# A minibinder on the surface of coproporphyrinogen III oxidase

The surface this binder covers is made mostly of loops and strands, with aromatic side chains set among charged and polar ones. It belongs to coproporphyrinogen III oxidase from Bacillota, and the 68-residue minibinder meets it mainly through its first and third helices. All structures and binding effects here are inferred by computation, not observed.

Target sequence: MGLVHQFAIIPKDSDVSMVSSDMDSVSISDMIIQYIGDSLKWISTTWNGKRLQNGISYYGFSFIEDGEITKLKNILKQWVELFRLSPDEFYLTGEFLLDEERYENILVKKGEIIKNLNSCIYICEKAINEGKRVLHNGI

Starting design and first lead: GPRELEGAYLEEGKAEFADMIRDMLEYNPGNYSPRRKRAMLEYLAEVERVTSEEELKAAAPRFHERMQ

## The helix faces around target Y59

Is the E16->L variant a stronger binder? No, it is predicted to be weaker. In helix 1, binder E16 hydrogen-bonds to target S57 and the backbone of Y58 and Y59, and rests against Y59. Leucine's side chain cannot make those bonds, which may be why the variant has no reliable placement.

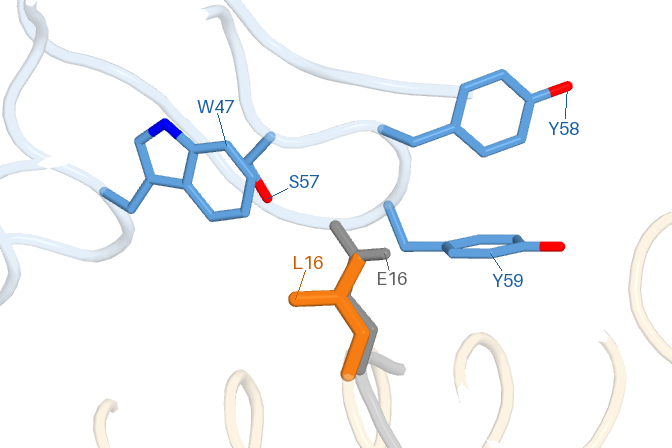
E16->L is laid onto the earlier pose, with the old side chain gray, the new one orange, and target W47, S57, Y58 and Y59 blue. These views use one predicted model apiece and draw its polar contacts as dashes; some don't hold up in repeat predictions, and the text doesn't count them.

Does the binder bind the target better with G13->L? No, predicted binding is worse. Binder G13, in helix 1, only grazes target Y59, and with leucine the pose becomes uncertain. There may be too little room for a bulky side chain.

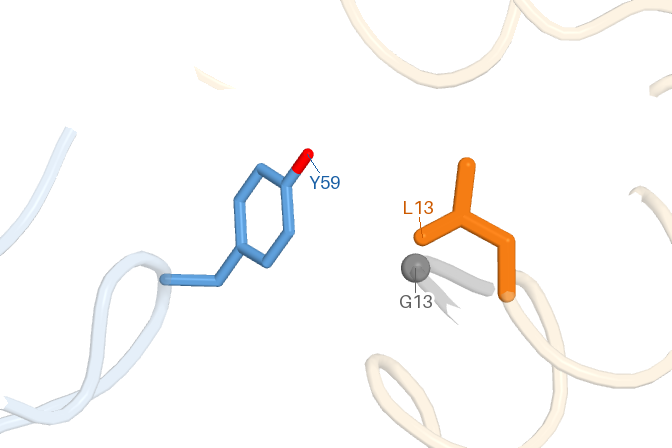
G13->L is shown beside target Y59.

Following A60->N, how does the binder compare with the current lead? It is expected to bind worse. Binder A60, in helix 3, nestles against target Y59 and I139. The variant has no clear pose, suggesting that a larger, polar amide fits poorly between these hydrophobic neighbors.

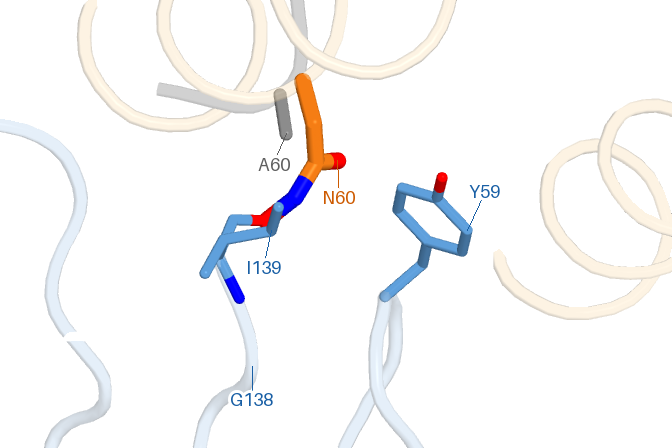
A60->N is shown with target Y59, G138 and I139.

## The binder's N-terminus and the loop after helix 1

I need a binder at least as good as the current lead. Does L5->M clear that bar? Yes, it is predicted to match it. Neither side chain holds a steady target contact from this spot early in helix 1. Binder R3 gains packing against target L98, but the starting design remains the lead.

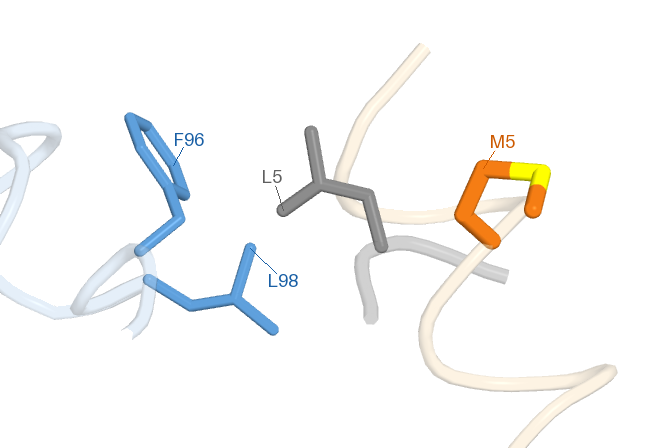
L5->M is shown with target F96 and L98.

Is the Y32->H variant a stronger binder? Yes, it is predicted to be stronger, and it becomes the current lead. The binder's loop tyrosine only brushes target S17, and histidine makes no lasting contact, so local contacts do not explain the gain. Elsewhere, binder R3 and D23 gain packing against target L98 and R51, respectively. Binder Y27 hydrogen-bonds to target D15's backbone, while binder M24 leaves target M18.

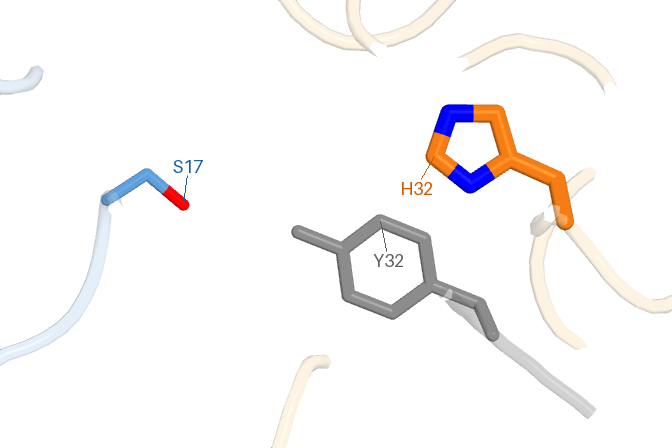
Y32->H is shown near target S17.

## Helix 1 along target N48, K50 and F61

Does the binder bind better with M20->Y? Yes, modelled binding is better, and the edit is kept. Binder M20 lies against target N48, Y59 and G60. Tyrosine retains these contacts and reaches target F61, against which binder M24 also settles. A broad aromatic ring plausibly covers this patch more fully.

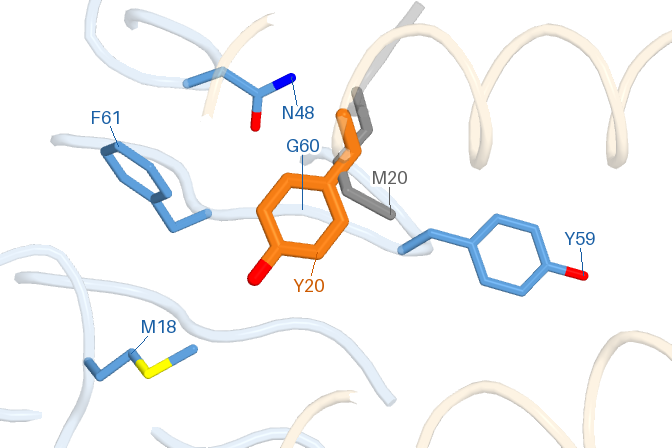
M20->Y is shown among target M18, N48, Y59, G60 and F61.

Following Y20->H, how does the binder compare with the current lead? It is predicted to bind worse, so tyrosine stays. Histidine still touches target Y59, G60 and F61 and trades packing on N48 for a hydrogen bond, while binder M24 loses target F61. The bond apparently does not compensate for a smaller, more polar ring.

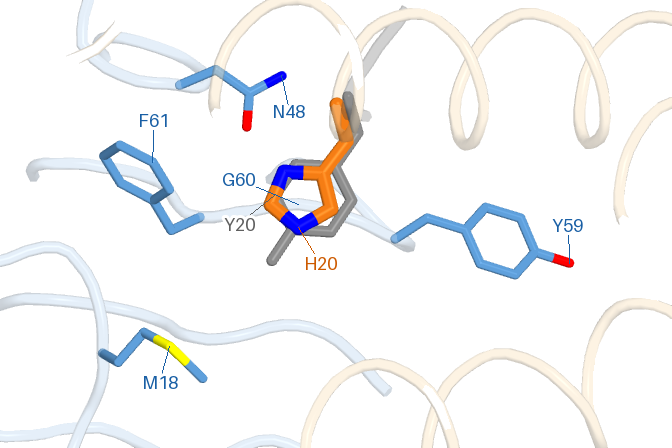
Y20->H is shown among target M18, N48, Y59, G60 and F61.

Is D19->Y/D23->S/N28->S/L56->F at least as good as the current lead? No, its predicted binding falls far short, with no dependable pose. In the lead, binder D23 hydrogen-bonds to target N48 and forms salt bridges with K50 and R51, while binder N28 hydrogen-bonds to target D15. Binder D19 skims target N48, and binder L56 leans on target Y59. Losing the salt bridges could be costly, but this round isolates no single edit.

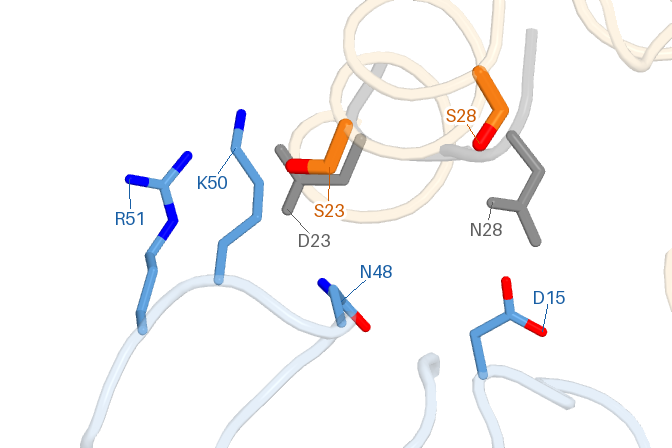
D23->S/N28->S is laid onto the earlier pose beside target D15, N48, K50 and R51.

Is the E26->M variant a stronger binder? No, it is predicted to be far weaker. Binder E26, late in helix 1, forms a salt bridge with target K50, which neutral methionine hardly touches. The lost charge pairing is the likely cause.

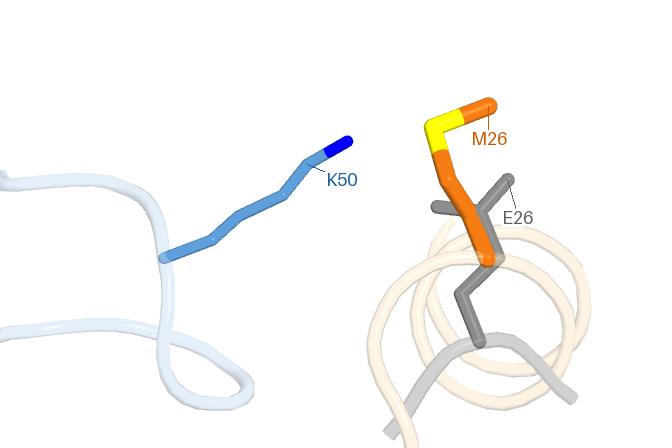
E26->M is shown beside target K50.

## Helix 3, the C-terminus and neighboring helix 1

Does the binder bind better with A60->I? No, it is expected to bind far worse. Where alanine fits against target Y59 and I139, isoleucine leaves the pose unresolved. Since both polar and hydrophobic replacements do poorly, size is probably the constraint.

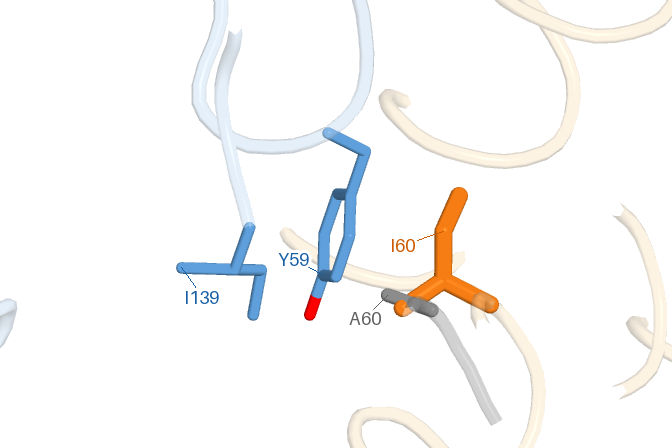
A60->I is shown with target Y59 and I139.

Following D23->K/E26->I/A60->S/Q68->R, how does the binder compare with the current lead? Predicted binding is far worse, and no trustworthy placement emerges. The edits remove the acids paired with target K50 and R51 and put a positive charge there. They also add a hydroxyl near target Y59 and I139 and replace a glutamine that grazes target V19. Repulsion is plausible, though the effects cannot be separated.

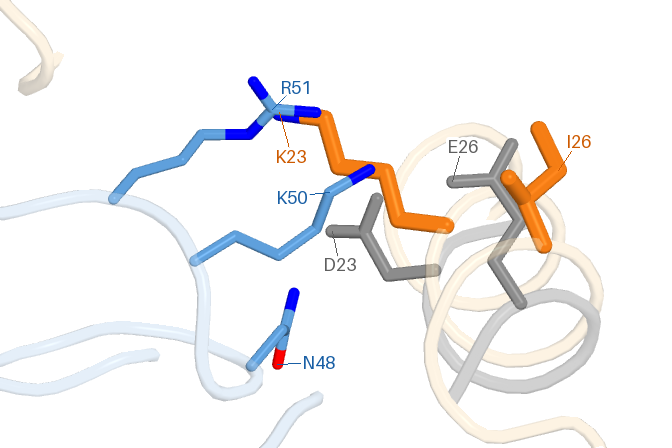
D23->K/E26->I is laid onto the earlier pose beside target N48, K50 and R51.

Does Q68->F clear the bar set by the current lead? No, it is predicted to fall short. The binder's last residue exchanges a glancing touch on target V19 for packing against V16, and binder H64 gains contacts with target Y59, G138 and I139. However, binder M24 loses target F61, and binder Y27 loses its hydrogen bond to target D15 and its packing on S17. Those losses may outweigh the gains.

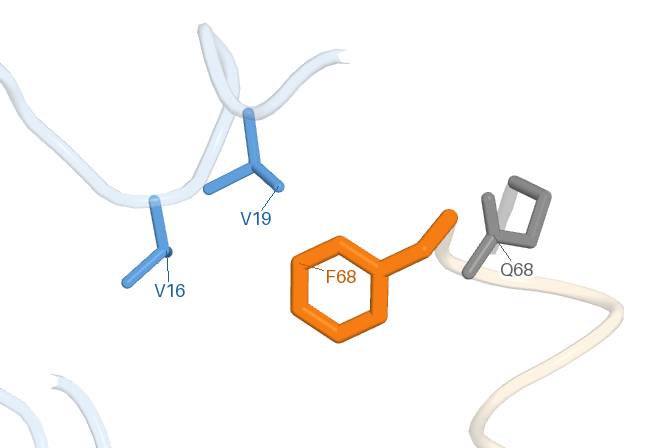
Q68->F is shown with target V16 and V19.

## The edges near target E95 and D15

Is the E53->R variant a stronger binder? Yes, it is computed to be stronger, and the edit is carried forward. Binder E53, in helix 3, holds a negative charge close to target E95. Arginine lies against that glutamate and forms a salt bridge, probably turning repulsion into attraction.

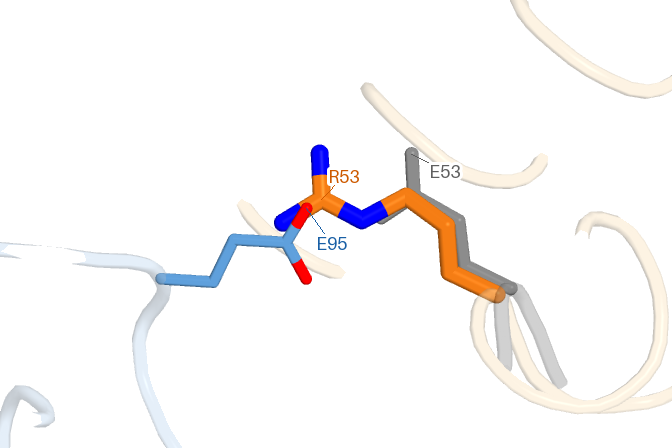
E53->R is shown beside target E95.

Does the binder bind better with E6->Q/F17->A/E26->Y/R53->L? No, predicted binding is far worse, with no settled pose. In the lead, binder E6 skims target F96 and binder F17 rests on target Y59. Binder E26 and R53 form salt bridges with target K50 and E95, respectively. Earlier rounds make the loss of these bridges a reasonable suspect, without proving it responsible.

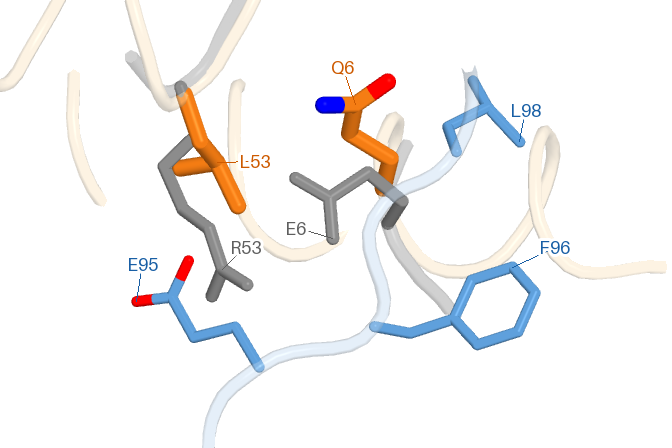
E6->Q/R53->L is shown with target E95, F96 and L98.

Following L5->R/F17->A/N28->Y/E54->Q, how does the binder compare with the current lead? It is predicted to bind better, and all four edits are kept. Where binder N28 hydrogen-bonds to target D15, tyrosine bonds to that residue's backbone and spreads across target D15, S17 and F61. Binder Q54 adds a hydrogen bond to target E95, binder A17 still touches target Y59, and binder R5 just reaches target Y103.

Meanwhile, binder Y27 shifts from target D15 and S17 to K50, and binder K57 and H64 gain contacts with target Q34 and I139, respectively. Broader packing by the loop may help, but no edit can be credited alone.

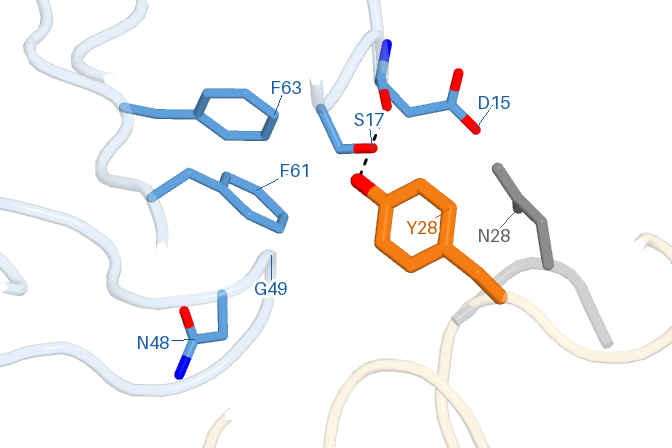
N28->Y is shown with target D15, S17, N48, G49, F61 and F63.

I need a binder at least as good as the current lead. Does H32->Y qualify? Yes, predicted binding is about the same, though the lead keeps histidine. Neither residue contacts the target steadily. Binder P2 and M24 gain packing against target Y103 and N48, respectively, while binder Y28 loses target F61 and its bond to the D15 backbone. Histidine's earlier advantage seems to depend on the surrounding sequence.

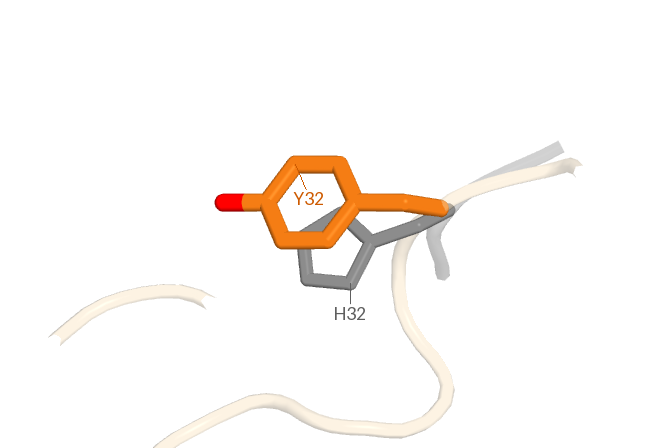
H32->Y is shown with no target residue close enough to draw.

## The whole interface

The best design in the series carries L5->R/F17->A/M20->Y/N28->Y/Y32->H/E53->R/E54->Q. It is predicted to bind far better than the start, and its interface is modelled with confidence.

Final sequence: GPREREGAYLEEGKAEAADYIRDMLEYYPGNHSPRRKRAMLEYLAEVERVTSRQELKAAAPRFHERMQ

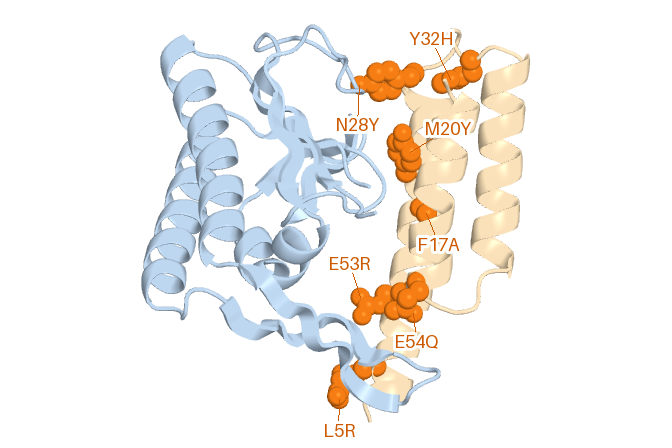
The final complex shows the target in pale blue and the binder in pale orange, with side chains that differ from the start as orange spheres.

The predictions favor a close fit around target Y59, G60 and F61, with tyrosine at binder position 20 and small residues at 13 and 60. Glutamate is preferred to leucine at binder position 16, although in the final model it packs against target W47 and Y59 without its initial hydrogen bonds. Binder Y28 extends the aromatic contact, with support only from a combined edit. Binder K57 and H64 both engage target I139, but neither is varied.

The predictions also favor complementary charges: arginine at binder position 53 opposite target E95, and acids at binder positions 23 and 26 near target K50 and R51. The case for D23 rests on its contacts and on combined edits. That for E26 rests on a single edit, though its salt bridge is absent from the final model.

The changes to avoid are bulk at binder positions 13 and 60, a smaller polar ring at 20, and removal of the acids facing the target's basic patch. Added packing at the binder's C-terminus is not enough to improve predicted binding when contacts elsewhere are lost.